The target, a bacterial transposase: MFRLDDTLTVYLHRPAIDFRMGINGLAILVEQALGMNPFAAAVYVFSNRRRNRVKILGWDRNGFWLMMKRLEQDRFIWPDEAVVPTLTVEQLHWLLDGIDLAVTQRHPHRFYERVA

The starting design, a minibinder of 78 residues: PSGRDRLFERMMEILGDYSDQMSESELEEMILVMGAILREFKAAGYEKMSEKEAQKLIDEMAQEFENRAKEVIEESKQ

The predicted pose of the binder on its target:
Amino acid sequence: MFRLDDTLTVYLHRPAIDFRMGINGLAILVEQALGMNPFAAAVYVFSNRRRNRVKILGWDRNGFWLMMKRLEQDRFIWPDEAVVPTLTVEQLHWLLDGIDLAVTQRHPHRFYERVA
Amino acid sequence: PSGRDRLFERMMEILGDYSDQMSESELEEMILVMGAILREFKAAGYEKMSEKEAQKLIDEMAQEFENRAKEVIEESKQ
């Protein structure tokens, strides 16, 4: 499985985008519309309206990488709090697995639970 | 959400509604237009406006964005 450097900042772009947008269009969006640095030590995560596709834009030394994942049956559960929230790399991997981050952030009581 | 975030989300929704009628270069042009509108909105001092004043400006600027999208599409047909 692909793994990102744990030190990267992950920016989640909540509004859906047209997935014909490639590296150039997404870098322009980050710089011109978001007012952020597309060359930062960060990745920017985008989804389509159906929430069944994700693109991840990142700068690495001398070039951009653009990765895409498509769910064949389900939809990604996209956070609905801020326009560009941040995630940890661990949270990004959970999102990419289709997990609801709101549910996984609940803190259980401090006691042992049986493995079911 | 901030007034900037509300305007940005409105413009992204509008762009999504028209994007099927645009080329990739026209989409990039509209992103540049969006950035310019957001900078103008910030320069207008929306953070110092009442909620009603800010929302009125958001509506006007979103309409400007939509009008530009329609112009871009119409120009590409000529």

The site has a largely nonpolar patch, formed by target His13, Pro15, Ile17 and Val83 together with a helix bearing Ile28, Leu29, Ala33 and Leu34. Target loops add the charged Arg14, Asp18, Arg20 and Arg49. The binder meets this surface with its first two helices and the loop between them.

All structures and binding outcomes here are computed by a model, and none is measured in an experiment. Each trial edits the template, meaning the best design so far.

Trial 1. What does Glu24Trp do in the binder's second helix?

Prediction: Predicted affinity falls sharply. Glu24 only grazes target Arg20, yet with tryptophan the model cannot place the binder reliably. The bulky ring may not fit here, though there are no trustworthy new contacts to confirm it. The template stands.

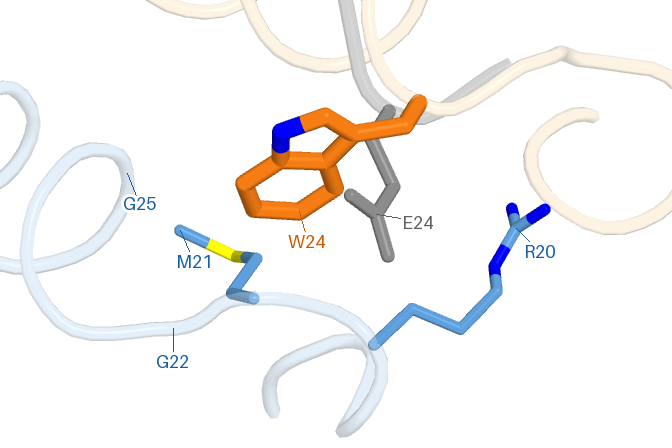
Glu24Trp, with the old side chain in gray, the new in orange, and target Arg20, Met21, Gly22 and Gly25 in blue. In every panel, a dashed line is a polar contact in that particular model; the text counts only contacts that most of the models share.

Trial 2. How does Asp17Ser, in the first helix, fare?

Prediction: It comes out about level and is not kept. Asp17 forms a salt bridge with target Arg49, while serine finds no lasting partner. The bridge seems to contribute little, as is common for charge pairs exposed to water.

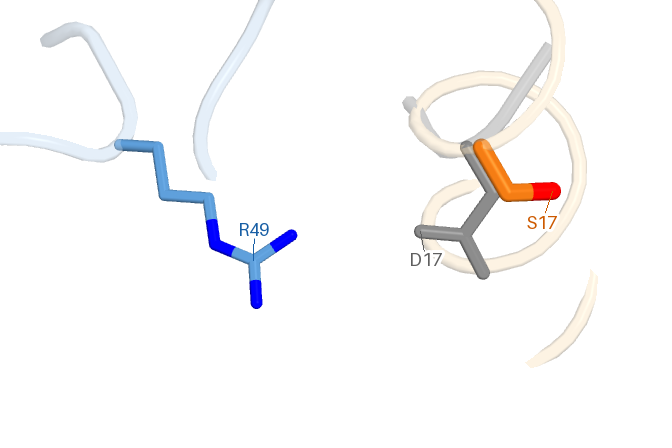
Asp17Ser beside target Arg49.

Trial 3. What follows from Phe8His + Met12Gln + Gly35Asp + Leu38Gln, spread over the first two helices?

Prediction: The predicted effect is negative, and the set is dropped. Phe8 lies against target His13, Pro15, Leu29, Ala33, Leu34 and Val83; histidine hydrogen-bonds to His13 but otherwise retains only Leu34. Gln12 trades target Ile17 for His13, Asp35 settles against target Gln32, and Gln38 loosens from target Ala33. Binder Leu32 and Arg39 lose their contacts, while binder Arg4 and Gly16 gain hydrogen bonds. Polar groups probably cover the nonpolar patch poorly, but no single edit can be blamed.

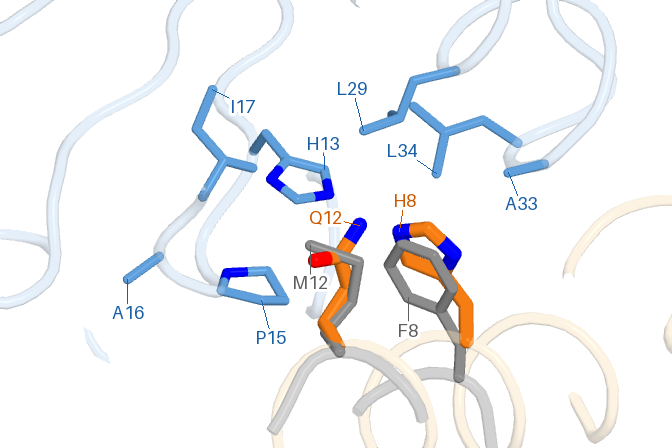
Phe8His + Met12Gln among target His13, Pro15, Ile17 and Leu34.

Trial 4. How does the second helix respond to Gly35Tyr?

Prediction: The edit is strongly disfavored by the calculation and is discarded. Gly35 sits just within reach of target Gln32 and Ala33, and tyrosine leaves no dependable binding arrangement. The helices may approach too closely here to admit a ring.

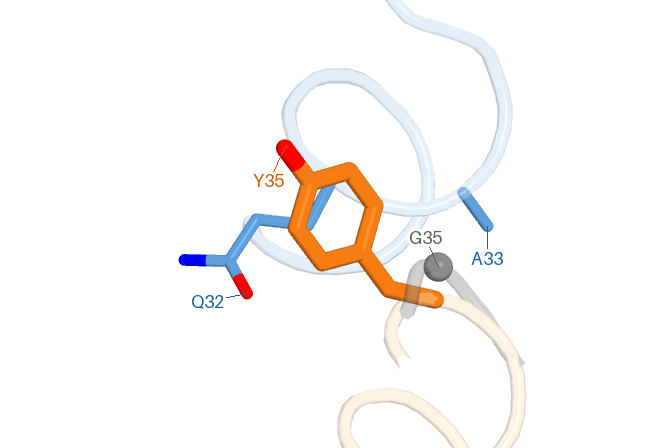
Gly35Tyr opposite target Gln32 and Ala33.

Trial 5. What happens with Phe8Leu + Met12Pro in the first helix?

Prediction: The pair comes out behind in the prediction, so the template stays. Leu8 holds only target Leu34 and Val83, and Pro12 keeps target Pro15 but not Ile17. Binder Glu9 also leaves target Val83, although binder Arg4 gains a hydrogen bond. Reduced coverage of the patch and proline's tendency to disrupt helices are both plausible causes.

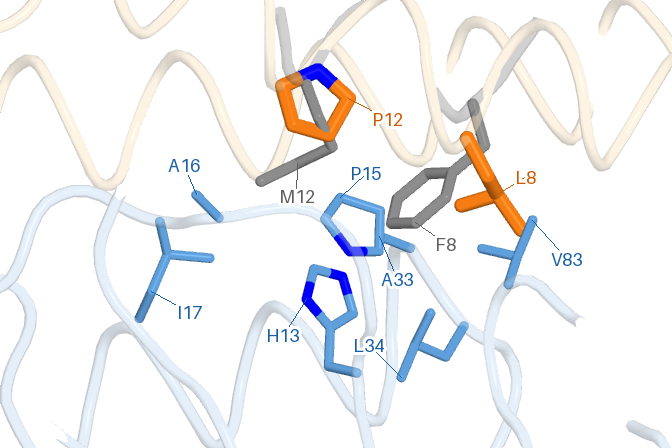
Phe8Leu + Met12Pro near target Pro15, Ile17, Leu34 and Val83.

Trial 6. What is the effect of Asp20Glu, late in the first helix?

Prediction: Predicted affinity rises, and this design becomes the template. Binder Asp20 sits close to another negative charge, target Asp18. Glutamate only brushes target Asp18 and Arg20, so its extra carbon probably lets the charge move away and eases the repulsion.

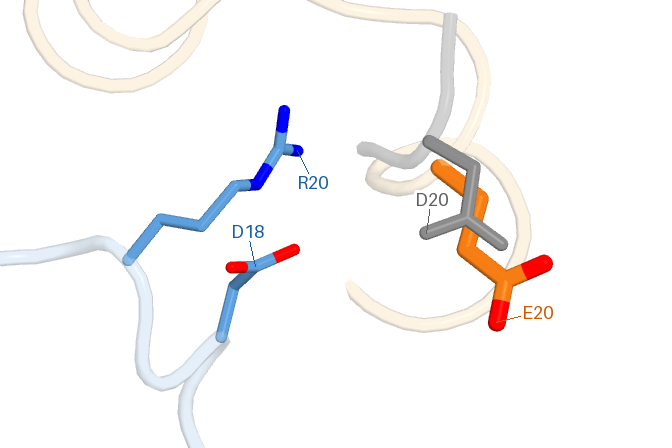
Asp20Glu with target Asp18 and Arg20.

Trial 7. How does Ser19Arg, one position earlier, compare?

Prediction: The predicted effect is strongly negative, and serine stays. Ser19 nestles against target Asp18 and hydrogen-bonds to it, while its backbone bonds to target Arg20. With arginine, no convincing complex emerges. Its charge might seem to suit target Asp18, but this close approach apparently needs a small side chain.

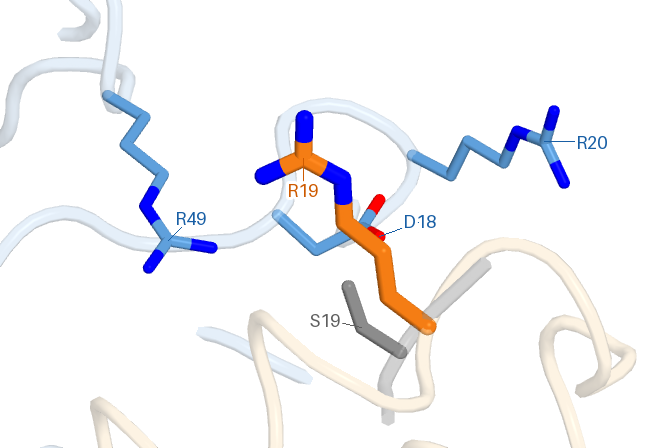
Ser19Arg near target Asp18, Arg20 and Arg49.

Trial 8. What comes of Phe8Tyr + Met12Phe in the first helix?

Prediction: The pair is favored by the calculation, and both edits enter the template. Tyr8 keeps most of the old ring's packing, exchanges target Leu29 for Pro15, and adds a hydrogen bond to target His13. Met12 touches only target Pro15 in the outgoing template, whereas Phe12 also reaches His13, Ile17 and Leu29. Either the new bond or the wider packing could be responsible, and this trial cannot separate them.

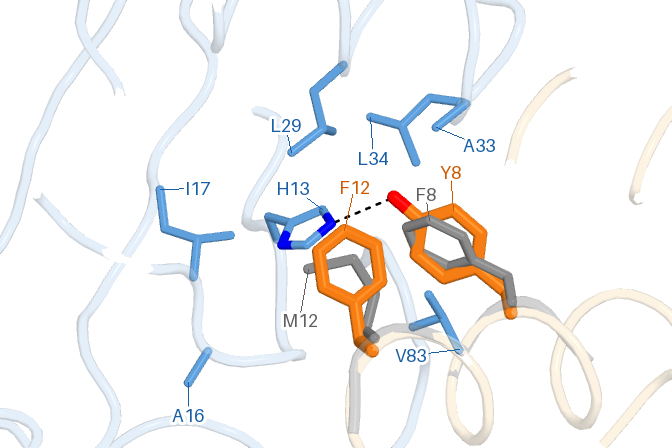
Phe8Tyr + Met12Phe against target His13, Ile17, Leu29 and Leu34.

Trial 9. What does Ala54Thr + Lys77Arg do in the third helix?

Prediction: Predicted affinity hardly moves, and the pair is not adopted. Neither position has a steady target contact before or after, which probably explains the result. Binder Glu28 picks up target Ile28 without evident benefit.

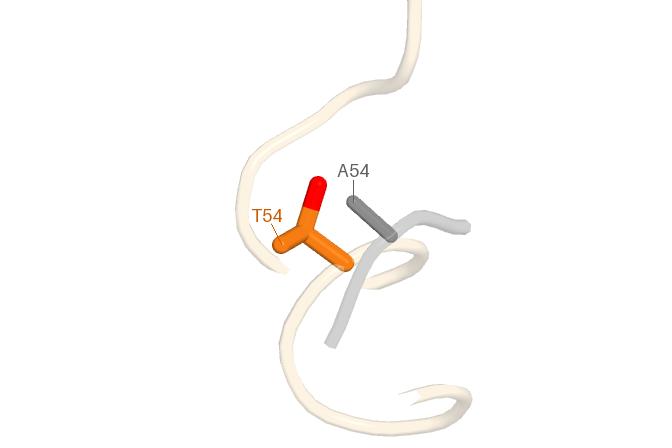
Ala54Thr, with no target residue near enough to draw.

Trial 10. How does Ser23Trp + Glu28Phe, in the connecting loop and second helix, turn out?

Prediction: Predicted affinity falls, leaving the template unchanged. Trp23 skims target Arg20 as serine does, and Phe28 rests on target Gly25 as glutamate does. Meanwhile binder Glu24 loses its packing against target Arg20. The rings seem to add nonpolar bulk without finding new surface to cover.

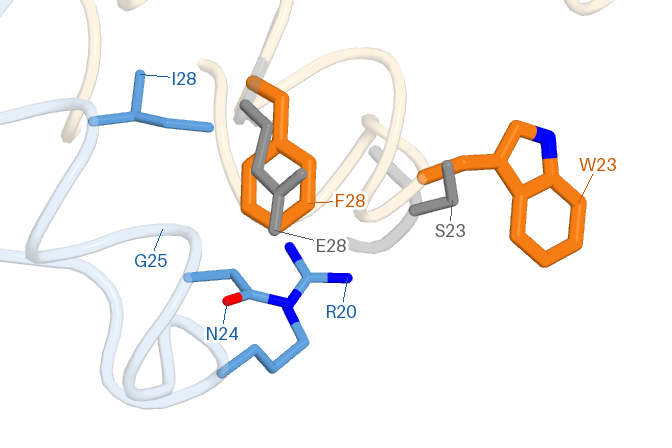
Ser23Trp + Glu28Phe alongside target Arg20, Asn24, Gly25 and Ile28.

Trial 11. Where does Asp5Ser + Leu38Met, in the first and second helices, leave the design?

Prediction: The predicted effect is roughly neutral, and neither edit is kept. Ser5 preserves the contact with target Val83 and hydrogen-bonds to target Glu113. Met38 swaps a faint touch on target Ala33 for packing against Val115. Binder Arg4, however, loses its hydrogen bond to the backbone of target Ala33, so gains and losses may cancel.

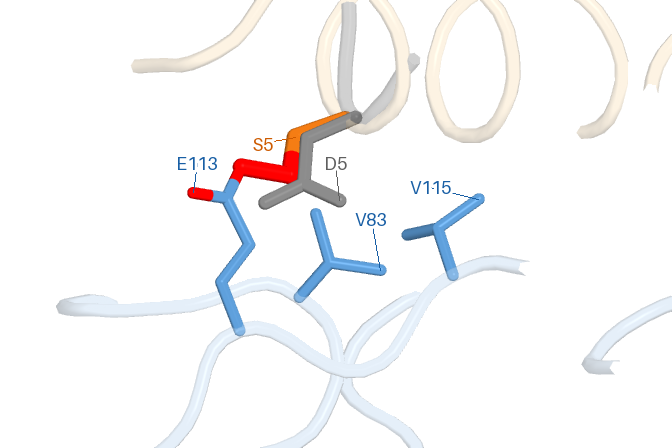
Asp5Ser with target Val83, Glu113 and Val115.

Trial 12. What about Leu38Phe on its own?

Prediction: It is disfavored by the calculation, and leucine remains. Both side chains make only glancing contact with target Ala33, and binder Arg4 again loses its bond to that residue's backbone. This time no new contact compensates, which may account for the decline.

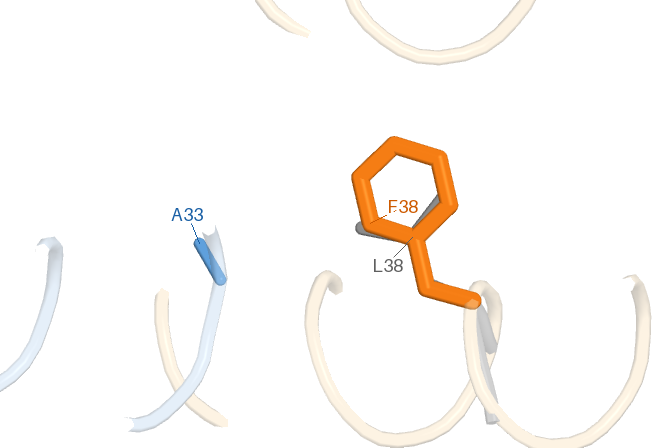
Leu38Phe next to target Ala33.

Trial 13. What results from Pro1Gln + Leu32Ile + Met34Ala + Lys77Arg?

Prediction: The set comes out ahead in the prediction and is carried forward whole. At the binder's tip, Gln1 lightly touches target Arg14, Glu81 and Val83, where proline has no steady contact. In the second helix, Ile32 keeps target Ile28 but releases Gln32, and Ala34 gives up a marginal contact with target Ala33. Position 77 remains off the interface.

The gains appear elsewhere: binder Phe12 reaches target Ala33, binder Glu28 meets target Ile28, and the backbone of binder Glu13 bonds to target Arg49. A subtle reseating of the helices may explain the result, but no individual edit can take the credit.

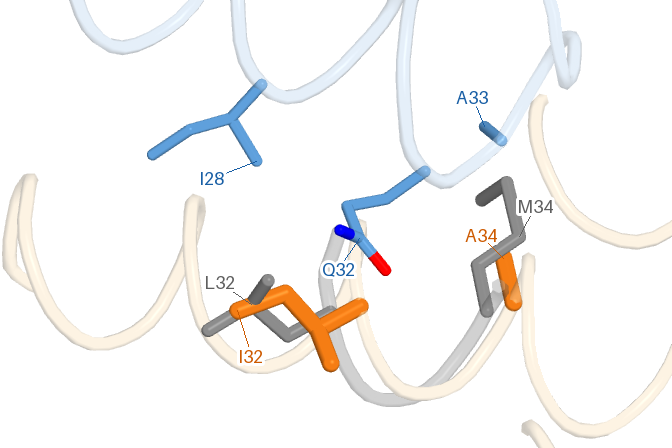
Leu32Ile + Met34Ala near target Ile28, Gln32 and Ala33.

Trial 14. What happens when Phe12Met restores the starting residue?

Prediction: The two designs are about even in the calculation, so Phe12 stays. The ring touches target His13, Pro15, Ile17, Leu29 and Ala33, while methionine touches only Pro15. The contacts do not explain the tie, which suggests that the ring is dispensable in this template.

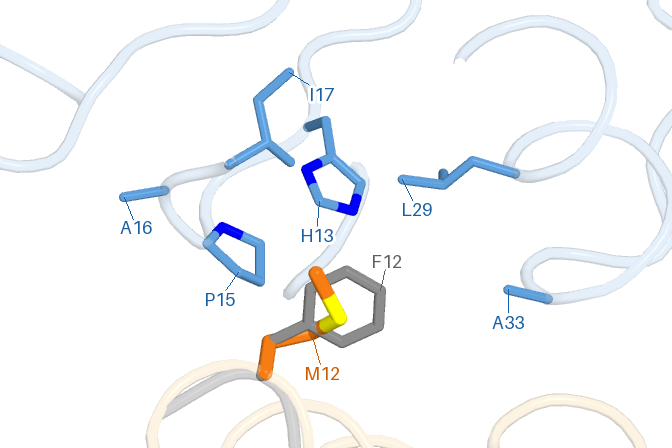
Phe12Met amid target His13, Pro15, Ile17, Leu29 and Ala33.

Trial 15. How does Gln1Asp + Gly16Asp + Glu20Tyr + Glu28Ala perform?

Prediction: The predicted effect is negative, and the template holds. In the first helix, Asp16 turns a slight contact with target Arg49 into a salt bridge. However, Asp1 and Tyr20 lose their predecessors' light contacts, and Ala28 leaves target Gly25 and scarcely reaches Ile28. Binder Phe12 also loses target Ala33, and binder Glu13 its bond to target Arg49. These scattered losses seem to outweigh the bridge.

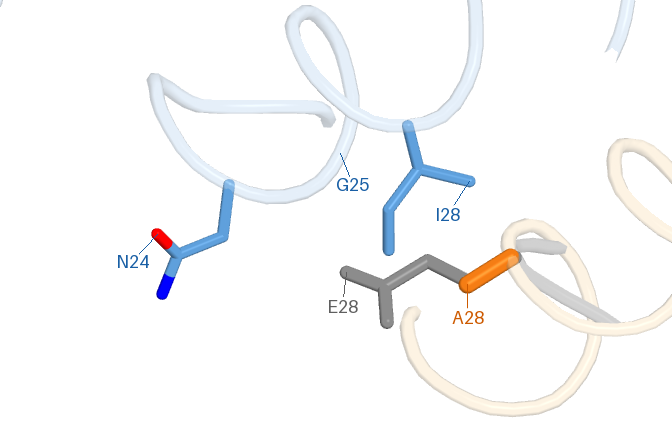
Glu28Ala by target Asn24, Gly25 and Ile28.

Trial 16. What does removing a hydroxyl through Tyr8Phe do?

Prediction: Predicted affinity falls, and tyrosine is retained. Phenylalanine still lies against target His13, Pro15, Ala33 and Leu34, but loses the hydrogen bond to His13 and the contact with Val83. This isolates the hydroxyl and, together with trial 14, points to tyrosine as the likelier source of the gain in trial 8.

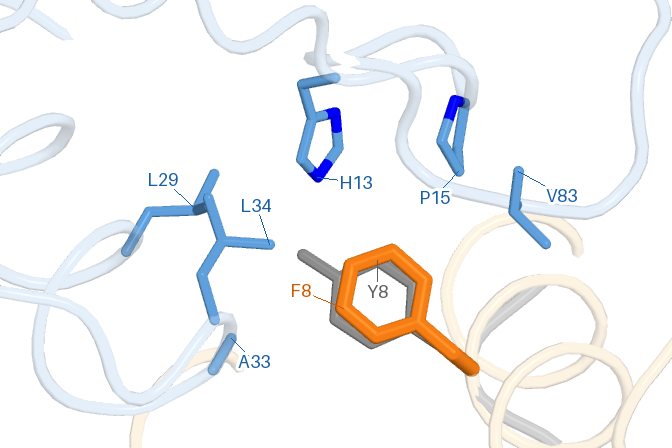
Tyr8Phe among target His13, Pro15, Ala33, Leu34 and Val83.

Trial 17. How does Tyr8Met fare at the same position?

Prediction: Methionine comes out behind in the prediction and is set aside. It keeps target Leu34 and Val83 but loses His13, Pro15 and Ala33. A flexible nonpolar chain apparently cannot replace a broad ring that also forms a hydrogen bond.

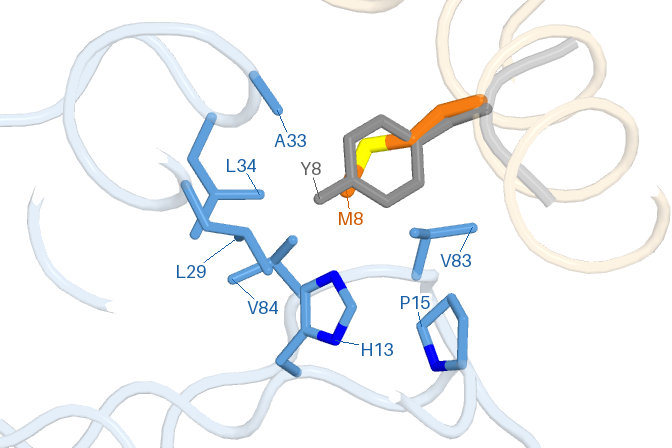
Tyr8Met near target His13, Pro15, Leu34 and Val83.

The best design overall comes from trial 13 and is far ahead of the start in the prediction. It carries Pro1Gln + Phe8Tyr + Met12Phe + Asp20Glu + Leu32Ile + Met34Ala + Lys77Arg, and its interface is modelled with confidence.

Its sequence: QSGRDRLYERMFEILGDYSEQMSESELEEMIIVAGAILREFKAAGYEKMSEKEAQKLIDEMAQEFENRAKEVIEESRQ

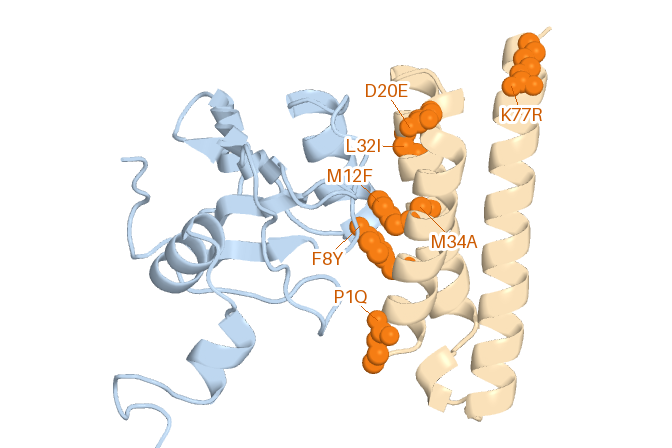
The whole final complex, with the target in pale blue, the binder in pale orange, and side chains that differ from the start as orange spheres.

Against this target, the predictions favor tyrosine at binder position 8, covering the nonpolar patch and hydrogen-bonding to target His13, with either phenylalanine or methionine at 12. Beside target Asp18, they favor a small hydrogen-bonding serine at binder position 19 and glutamate over aspartate at 20. Binder Glu28, Ile31 and Ile32 pack along the target helix, while binder Arg4 and Arg39 bond to its backbone. Salt bridges to target Arg49 appear to matter less.

The calculations most strongly disfavor the bulky replacements tried at binder positions 19, 24 and 35. They also argue against phenylalanine at 38, and against combinations that bring polar residues or proline to the patch while giving up the broad ring at 8.